Client: The target is a BON domain-containing protein from Mycobacteriaceae: MSTAQQAYDVLDRLDASGDRCTVAYQLADGTTRSIEGTMSTTEARVAVAVAADLGATRITIGRFDS

My starting antibody Fv, numbered sequentially along each chain, is: VH: EVKLVESGPELKKPGETVKISCKASGFTDSSWLTNWVKQAPGKGLKWMGWIDTNTGEITYADDFKGRFAFSLETSASTAYLQINNLKNEDTATYFCARITVKYTAKIYWGQGTTLTVSS VL: DIVMTQAPATLSVTPGDRVSLSCRASQSLDVPAYWYQQKSHESPRLLLKYGSILMSGIPSRFSGSGSGSDFTLTINSVEPEDVGMYYCQNIGFGSFTFGGGTKLEIK

Backbone model:
């Protein structure tokens, strides 16, 4: 299961709760990026797709439940 | 064949309401954002916002928070743009565009719906 | 919303010219801008994603560069069929604003 697929699976589980989330990812050169603020699961999916296209080796979804 | 087909041209008067449709066919994936884009005659593209075809979540661009409403008819694979209390400045071509939010970002555009609002 | 500013507004060129179109974001972007071509009476066509990645079917004379807040679309040798409008687009996380466009025309 790819790094992006793991992130999508987390987001799929979060859809029903309506919880906001955070996204961070690490690129192949070791550079890490954390997207400022919380976002909806839809917004997070856009971030995950971008991270995957950029070749991210790790994508982390944080959960916020209010 | 994967495509988006928008409803036909509309001629309206100020104060009326219009509902433009965007019907998707041939899509096998379920993770899409349907975007609406306005283009007034001779003007550039203006992003209006999107609706998530799975969750129904909506984001409106700042300039389109008001008289504009997005909705879905999931059973018909159709997204709608409704514009209430039409004004002359609503005269434009309205595009729908779908972007996938998984793995390989793909984008598909409808052909555009021309709306003319005049007294 | 992020404001995308394109320059010049109009570019009049001769076939074979090398041309560059400018796009500036109001703040640094984590994700480099998209570039579109729109011919008269048509839907926009995605040329480049993430500032520099050429989409399938797009001629190799199109290229892109830039990062942060400054992006450039280059057409190495303009052809008559390249006439049209060119737009950059922010691909931010939840906001997809367009630049005002650059019109490319042949003298």
């Amino acid at each position: 299961m790819s790094t992006a697929q793991q992130a999508y699976d987390v987001l799929d589980r979060l859809d029903a709760s309506g919880d906001r989330c955070t996204v961070a990812y690490q690129l192949a050169d070791g550079t890490t990026r954390s997207i400022e603020g919380t976002m909806s699961t839809t917004e997070a999916r856009v971030a995950v797709a971008v991270a995957a296209d950029l070749g991210a080796t790790r994508i982390t979804i944080g959960r916020f439940d209010s | 064949e994967v495509k988006l087909v928008e409803s036909g041209p509309e001629l309206k008067k100020p104060g009326e309401t219009v509902k433009i449709s965007c019907k998707a066919s041939g899509f096998t994936d379920s993770s899409w954002l349907t975007n609406w884009v306005k283009q007034a005659p001779g003007k550039g593209l203006k992003w209006m916002g999107w609706i998530d075809t799975n969750t129904g979540e909506i984001t409106y661009a700042d300039d389109f928070k008001g008289r504009f409403a997005f909705s879905l008819e999931t059973s018909a694979s159709t997204a709608y743009l409704q514009i209430n209390n039409l004004k002359n400045e609503d005269t434009a071509t309205y595009f729908c565009a779908r972007i996938t939010v998984k793995y390989t970002a793909k984008i598909y555009w409808g052909q555009g719906t021309t709306l003319t609002v005049s007294s | 919303d992020i404001v995308m500013t394109q320059a010049p507004a109009t570019l009049s060129v001769t076939p074979g010219d090398r041309v560059s179109l400018s796009c500036r974001a109001s703040q640094s972007l984590d994700v480099p801008a998209y570039w579109y071509q729109q011919k008269s009476h048509e839907s926009p066509r995605l040329l480049l994603k993430y500032g520099s990645i050429l989409m399938s079917g797009i001629p190799s004379r199109f290229s892109g560069s830039g990062s942060g807040s400054d992006f450039t679309l280059t057409i190495n040798s303009v052809e008559p069929e390249d006439v049209g409008m060119y737009y950059c687009q922010n691909i931010g996380f939840g906001s997809f604003t367009f630049g005002g466009g650059t019109k490319l025309e042949i003298k």

Consultant: Every structure and binding change here is a computational prediction, not an experimental observation.

Client: The first candidate changes L:phenylalanine 93 to leucine, in the light chain's CDR-L3, where the ring rests on target Ile35. Which way does affinity move?

Consultant: Neither way, by prediction, so the baseline stays. Leucine keeps Ile35 and adds target Met39 and Glu43, suggesting that a nonpolar side chain can serve here without a ring.

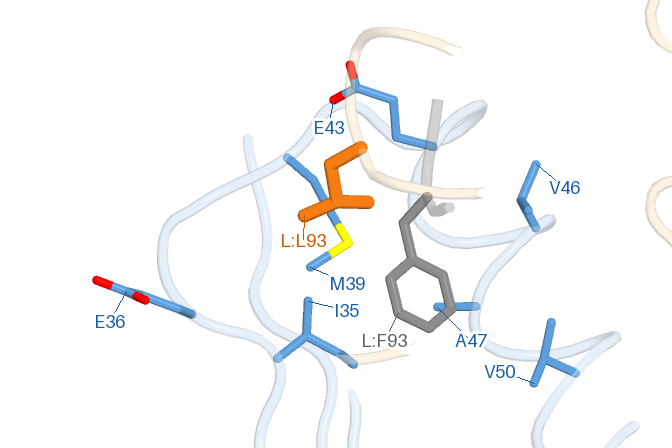
The L:phenylalanine 93 to leucine edit, with the old side chain gray, the new one orange and target residues, including Ile35, Met39 and Glu43, blue. Here and below, any dashes link polar atoms that lie close in one sampled model; some don't hold up in repeat predictions, and the text doesn't count them.

Client: Try L:phenylalanine 93 to glutamate with H:leucine 33 to tryptophan, in the heavy chain's CDR-H1. They currently touch target Ile35 and Thr42, respectively. Stronger or weaker?

Consultant: Weaker, as modelled, with no reliable placement on the target. Glutamate may dislike the nonpolar patch and nearby target Glu43, or tryptophan may crowd Thr42.

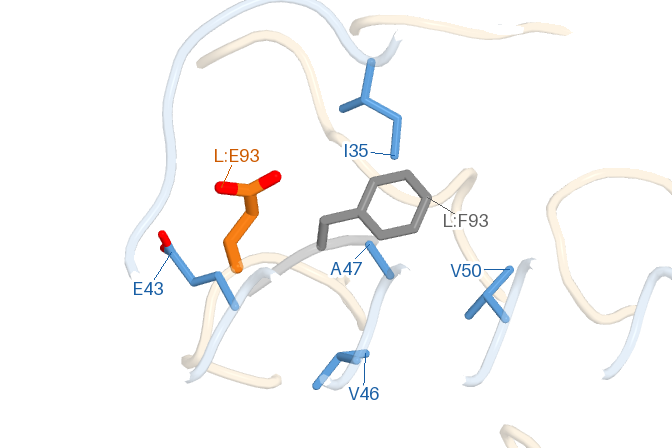
The L:phenylalanine 93 to glutamate edit, near target Ile35 and Glu43.

Client: Take H:valine 101 to isoleucine, H:threonine 104 to arginine and L:glycine 94 to serine. In CDR-H3, H:Val101 contacts target Arg45 and Val46, and its backbone hydrogen-bonds to Tyr8. H:Thr104 grazes target Asp53, and L:Gly94 grazes Glu43. True or false: binding strengthens?

Consultant: False; predicted binding is essentially unchanged. Serine settles against Glu43, but isoleucine retains only Arg45, and arginine merely brushes Asp53. Gains and losses may cancel.

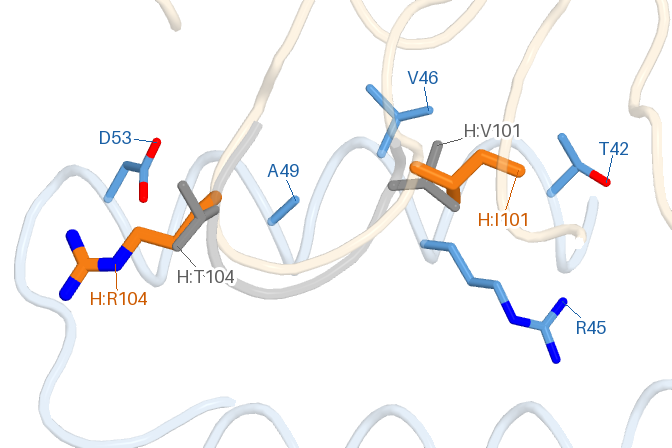
The H:valine 101 to isoleucine and H:threonine 104 to arginine edits, with target Arg45, Val46 and Asp53.

Client: H:Lys102 lies against target Tyr8. How does H:lysine 102 to arginine alter recognition?

Consultant: Predicted recognition is unchanged. Keeping a long, positive side chain may explain that, but the pose is too uncertain to assign contacts.

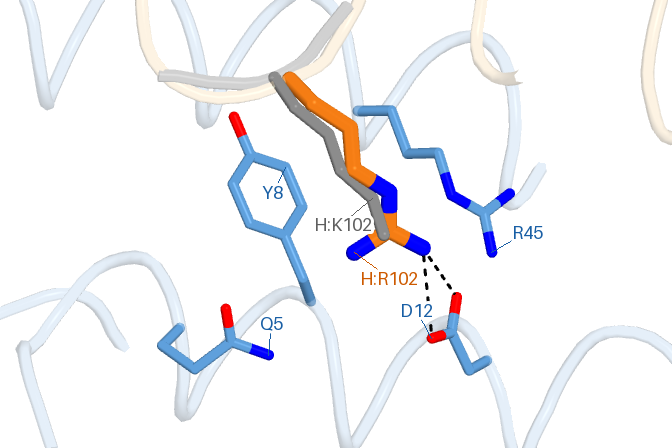
The H:lysine 102 to arginine edit, near target Tyr8 and Asp12.

Client: H:Ala105 only skims target Asp53. Would H:alanine 105 to leucine compromise the hold?

Consultant: Unlikely; the predicted hold tightens, making this the baseline. Leucine lightly contacts target Val46, Ala49, Val50 and Asp53, perhaps filling space over a largely nonpolar helix face. The L:Asp30 backbone also gains a hydrogen bond to target Arg33.

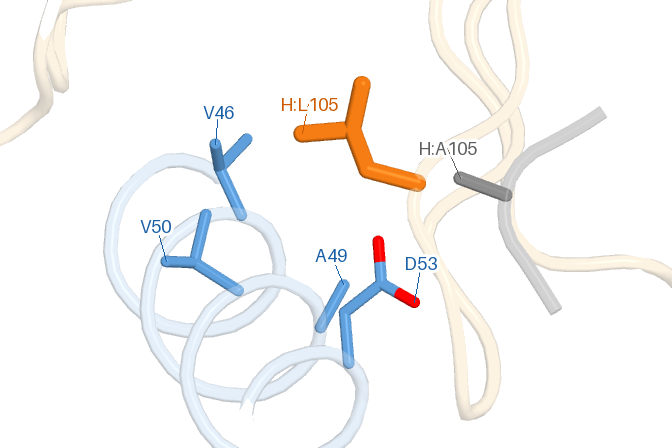
The H:alanine 105 to leucine edit, beside target Val46, Ala49, Val50 and Asp53.

Client: Rank H:leucine 33 to arginine, H:lysine 102 to arginine and H:leucine 105 to tyrosine, together, against the baseline. The old residues meet target Thr42, Tyr8 and that helix face, respectively.

Consultant: The baseline is predicted to bind far more strongly, and the candidate's pose is unreliable. H:Arg102 is tolerated alone, so I suspect charge at H:33, bulk at H:105, or both.

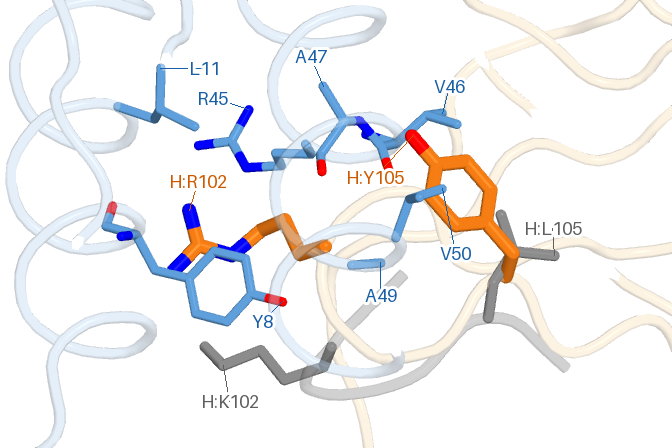
The H:lysine 102 to arginine and H:leucine 105 to tyrosine edits, overlaid on the earlier pose near target Tyr8, Val46 and Val50.

Client: Consider H:valine 101 to threonine, L:aspartate 30 to asparagine and L:phenylalanine 96 to leucine. H:Val101 contacts target Tyr8, Arg45 and Val46, L:Asp30 has its backbone bond to Arg33, and L:Phe96 leans on Val46. Where does affinity go?

Consultant: Downward, by prediction, without a dependable pose. A polar threonine and a smaller leucine could both cover Val46 less well, though no edit is isolated.

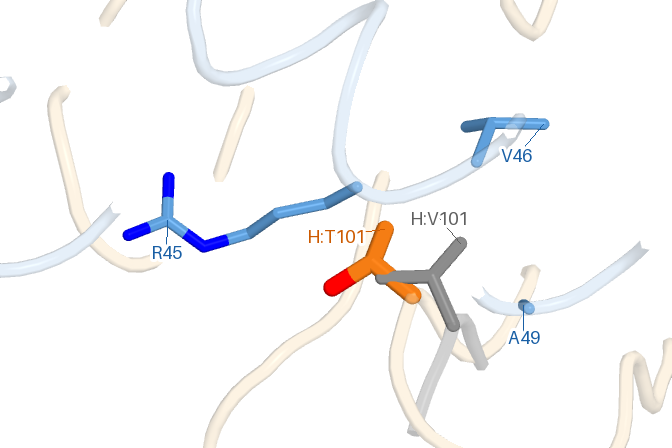
The H:valine 101 to threonine edit, beside target Arg45 and Val46.

Client: What about L:lysine 49 to arginine, L:tyrosine 50 to leucine and L:phenylalanine 93 to methionine? Framework residue L:Lys49 salt-bridges target Asp53. L:Tyr50, in CDR-L2, hydrogen-bonds to Asp53 and contacts Val50 and Leu54, while L:Phe93 touches Ile35. Stronger or weaker?

Consultant: Neither; it is modelled about on par. Arginine keeps the salt bridge, while leucine loses Val50 and the hydrogen bond. The H:Thr104 bond to Asp53 and L:Asp30 bond to Arg33 also go. New packing, methionine on target Met39 and H:Leu105 on Ala49, may compensate.

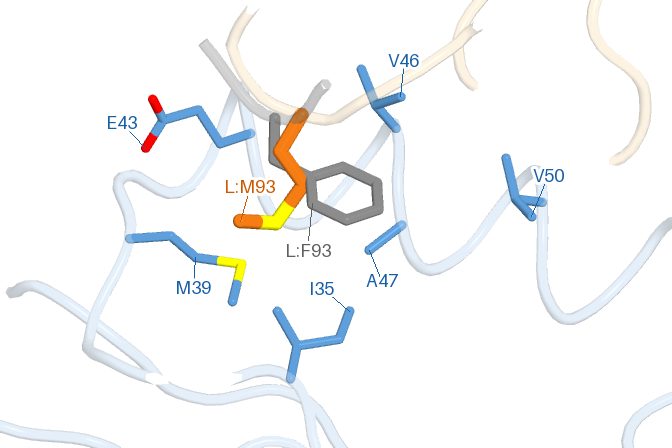
The L:phenylalanine 93 to methionine edit, with target Ile35 and Met39.

Client: Pair H:lysine 102 to glutamate with L:lysine 49 to arginine. The lysines engage target Tyr8 and Asp53, respectively. True or false: binding improves?

Consultant: False; predicted binding weakens, and the pose is uncertain. L:Arg49 is tolerated in the previous combination, so the charge reversal is the likelier cause on this acidic target.

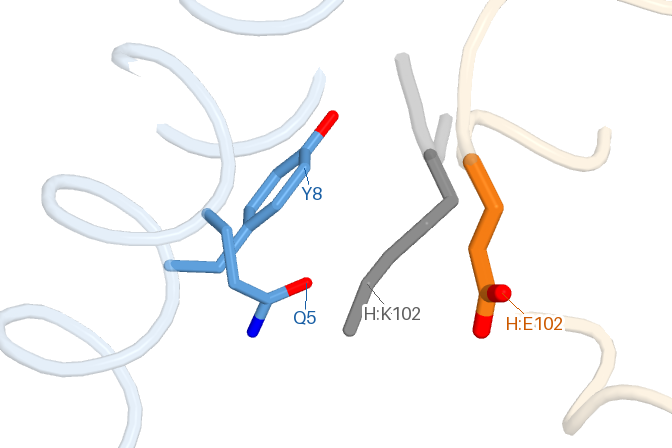
The H:lysine 102 to glutamate edit, near target Gln5 and Tyr8.

Client: H:Leu105 brushes target Val46, Ala49, Val50 and Asp53. What does H:leucine 105 to arginine do to recognition?

Consultant: Predicted recognition worsens, with no trustworthy placement. Despite nearby Asp53, a long, charged side chain probably suits this mostly nonpolar patch poorly.

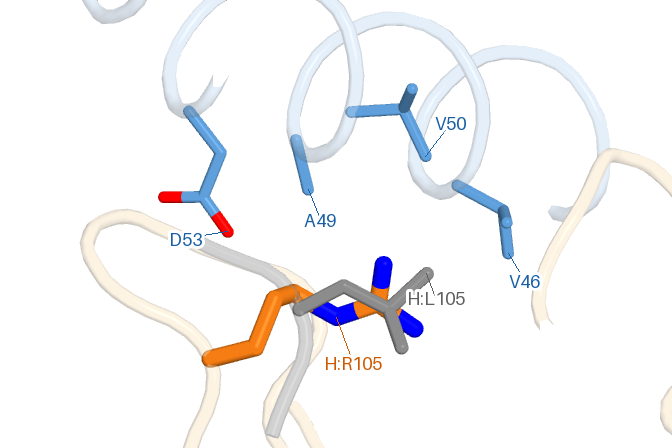
The H:leucine 105 to arginine edit, near target Val46, Ala49, Val50 and Asp53.

Client: H:Glu57, in CDR-H2, hydrogen-bonds to target Ser40 and Thr42, and H:Thr104 to Asp53. Would H:glutamate 57 to alanine plus H:threonine 104 to isoleucine compromise the hold?

Consultant: Yes, the predictions say it likely would, and the pose becomes doubtful. Neither new side chain can hydrogen-bond, a plausible cause, though their shares are unknown.

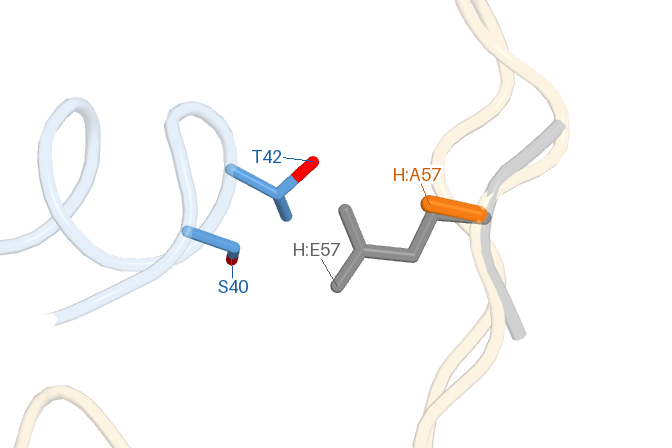
The H:glutamate 57 to alanine edit, near target Ser40 and Thr42.

Client: H:Val101 still contacts target Tyr8, Arg45 and Val46. Rank H:valine 101 to isoleucine, alone, against the baseline.

Consultant: The candidate is predicted stronger and becomes the baseline. Isoleucine keeps the same partners, while H:Leu33 loses target Thr42 and L:Asp30 loses Arg33, so contacts don't explain the gain. Its extra carbon may fit more snugly, a benefit the earlier combination may mask.

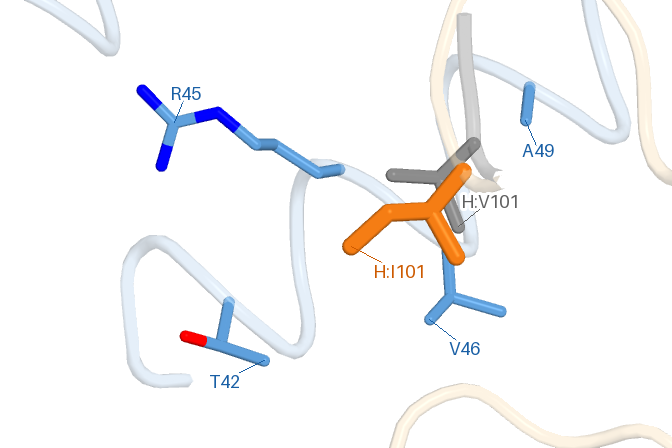
The H:valine 101 to isoleucine edit, beside target Arg45 and Val46.

Client: H:Thr104 hydrogen-bonds to target Asp53. Which way does H:threonine 104 to arginine shift affinity?

Consultant: Neither way, as computed. Arginine only grazes target Ala49 and Asp53, forming no salt bridge, and H:Leu105 loses a backbone bond to Asp53. The threonine's bond therefore seems replaceable.

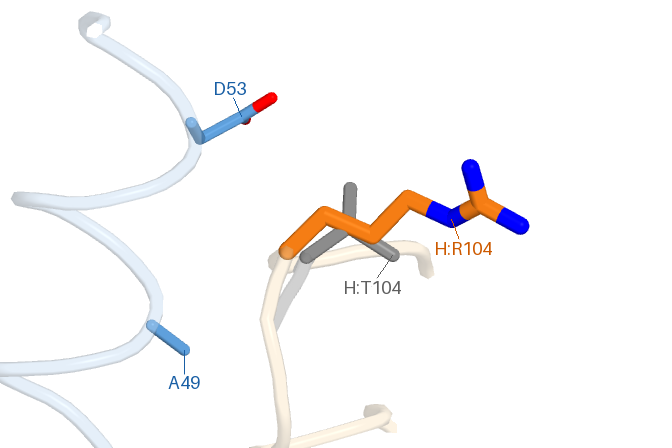
The H:threonine 104 to arginine edit, near target Ala49 and Asp53.

Client: Combine H:lysine 102 to tyrosine with L:aspartate 30 to leucine, in CDR-L1. The lysine rests on target Tyr8, and the aspartate skims Ile35. Stronger or weaker?

Consultant: Stronger, by prediction, and both join the baseline. Tyrosine keeps Tyr8 and hydrogen-bonds to target Gln5. Leucine nestles against Ile35, its backbone bonding to Arg33. H:Tyr103 gains bonds to target Ser2 and the Gln5 and Asp53 backbones, though H:Leu105 loses its Asp53 bond. Either better chemical match could be responsible.

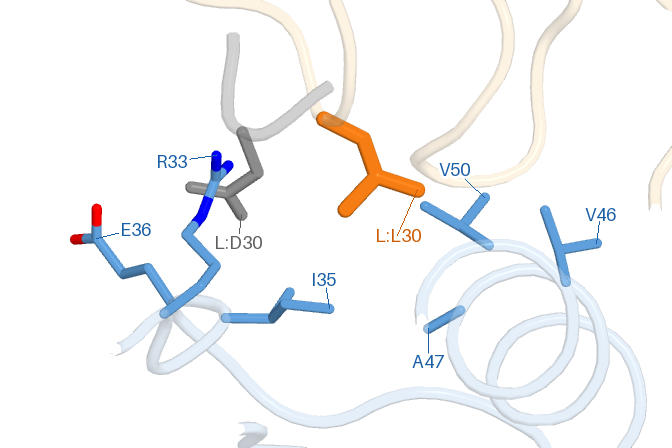
The L:aspartate 30 to leucine edit, with target Arg33 and Ile35.

Client: Now H:serine 31 to tyrosine with L:phenylalanine 93 to leucine. The serine brushes target Arg45, and the phenylalanine contacts Ile35. True or false: binding strengthens?

Consultant: True; predicted binding improves, and both are kept. Tyrosine lies against target Tyr8, Asp12 and Arg45, hydrogen-bonding to Asp12. Leucine shifts to target Met39, Glu43 and Ala47, while H:Glu57 comes close to the like-charged Glu43. Tyrosine's reach probably matters more, since leucine alone is neutral in the starting design.

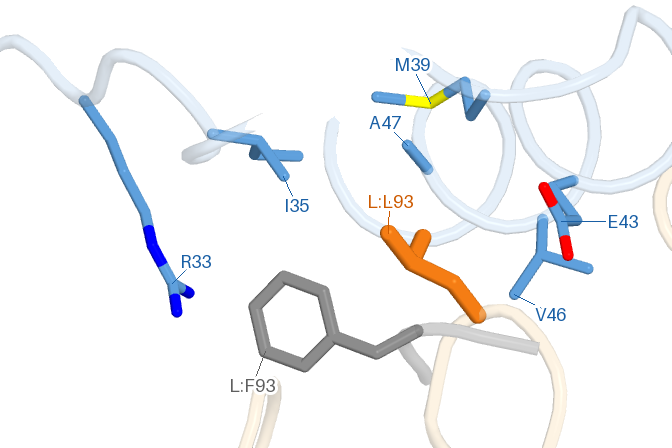
The L:phenylalanine 93 to leucine edit, among target Met39, Glu43 and Ala47.

Client: H:Ile107 has no lasting target contact, and L:Gly94 grazes target Glu43. How do H:isoleucine 107 to valine and L:glycine 94 to serine affect recognition?

Consultant: Predicted recognition stays level, so neither is kept. Valine makes no stable contact either. Serine hydrogen-bonds to Glu43, but H:Tyr103 loses target Ala52, perhaps offsetting that.

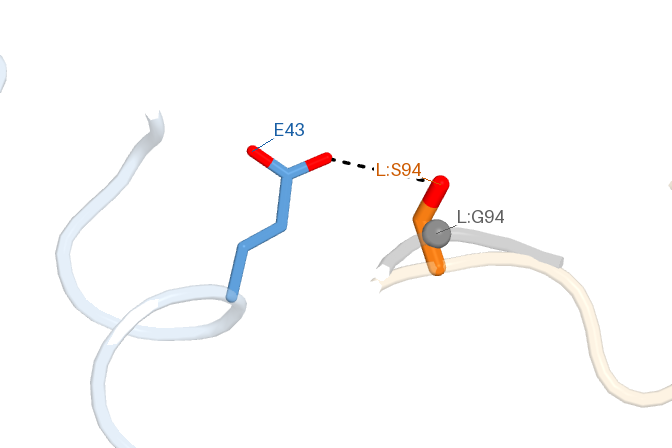
The L:glycine 94 to serine edit, beside target Glu43.

Client: Take H:lysine 106 to aspartate, L:valine 31 to phenylalanine and L:glycine 94 to serine. The lysine has no consistent target partner, the valine touches target Val50, and the glycine skims Glu43. Would these compromise the hold?

Consultant: Unlikely; the modelled hold tightens, and all three are kept. Phenylalanine stays on Val50, which L:Tyr50 now also contacts. Serine bonds to Glu43, and H:Glu57's close approach there disappears. H:Thr104 trades its target Asp53 bond for packing, while H:Leu105 regains its backbone bond. Fuller coverage of Val50 may help, but no edit is isolated, and aspartate sits near the like-charged Asp53.

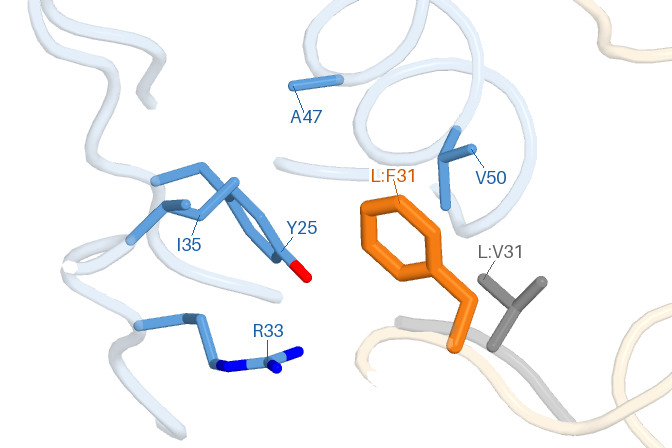
The L:valine 31 to phenylalanine edit, near target Ile35, Ala47 and Val50.

Client: Which design is best overall?

Consultant: That candidate, predicted to bind far better than the start, with a confidently modelled interface: VH: EVKLVESGPELKKPGETVKISCKASGFTDSYWLTNWVKQAPGKGLKWMGWIDTNTGEITYADDFKGRFAFSLETSASTAYLQINNLKNEDTATYFCARITIYYTLDIYWGQGTTLTVSS VL: DIVMTQAPATLSVTPGDRVSLSCRASQSLLFPAYWYQQKSHESPRLLLKYGSILMSGIPSRFSGSGSGSDFTLTINSVEPEDVGMYYCQNIGLSSFTFGGGTKLEIK

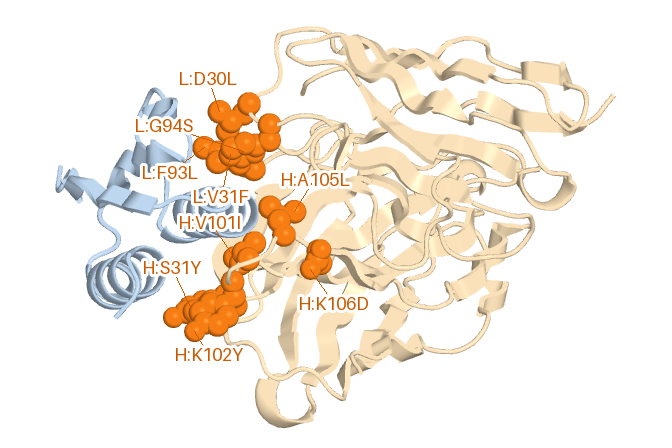
The final complex, with the target pale blue, the binder pale orange and side chains differing from the start as orange spheres.

Client: So what does this target want?

Consultant: The predictions favor nonpolar coverage of the helix carrying target Val46 and Val50. H:Ile101 and H:Leu105 each help as single edits, and L:Phe31 and L:Phe96 lie on the same face. Nearby, L:Leu30 covers target Ile35, and L:93 accepts phenylalanine, leucine or methionine.

Around target Gln5, Tyr8 and Asp12, they favor tyrosines at H:31, H:102 and H:103, which both pack and hydrogen-bond. Target Thr42 is held by H:Trp50 and by polar H:Asp52, H:Thr55 and H:Glu57. Target Asp53 pairs with a positive side chain at L:49 and with L:Tyr50, while L:Ser94 bonds to Glu43.

They argue against arginine at H:105. More tentatively, since these edits come in groups, avoid tyrosine there, tryptophan or arginine at H:33, glutamate at L:93 or H:102, less nonpolar coverage of Val46, and removing the hydrogen-bonding groups at H:57 and H:104 together.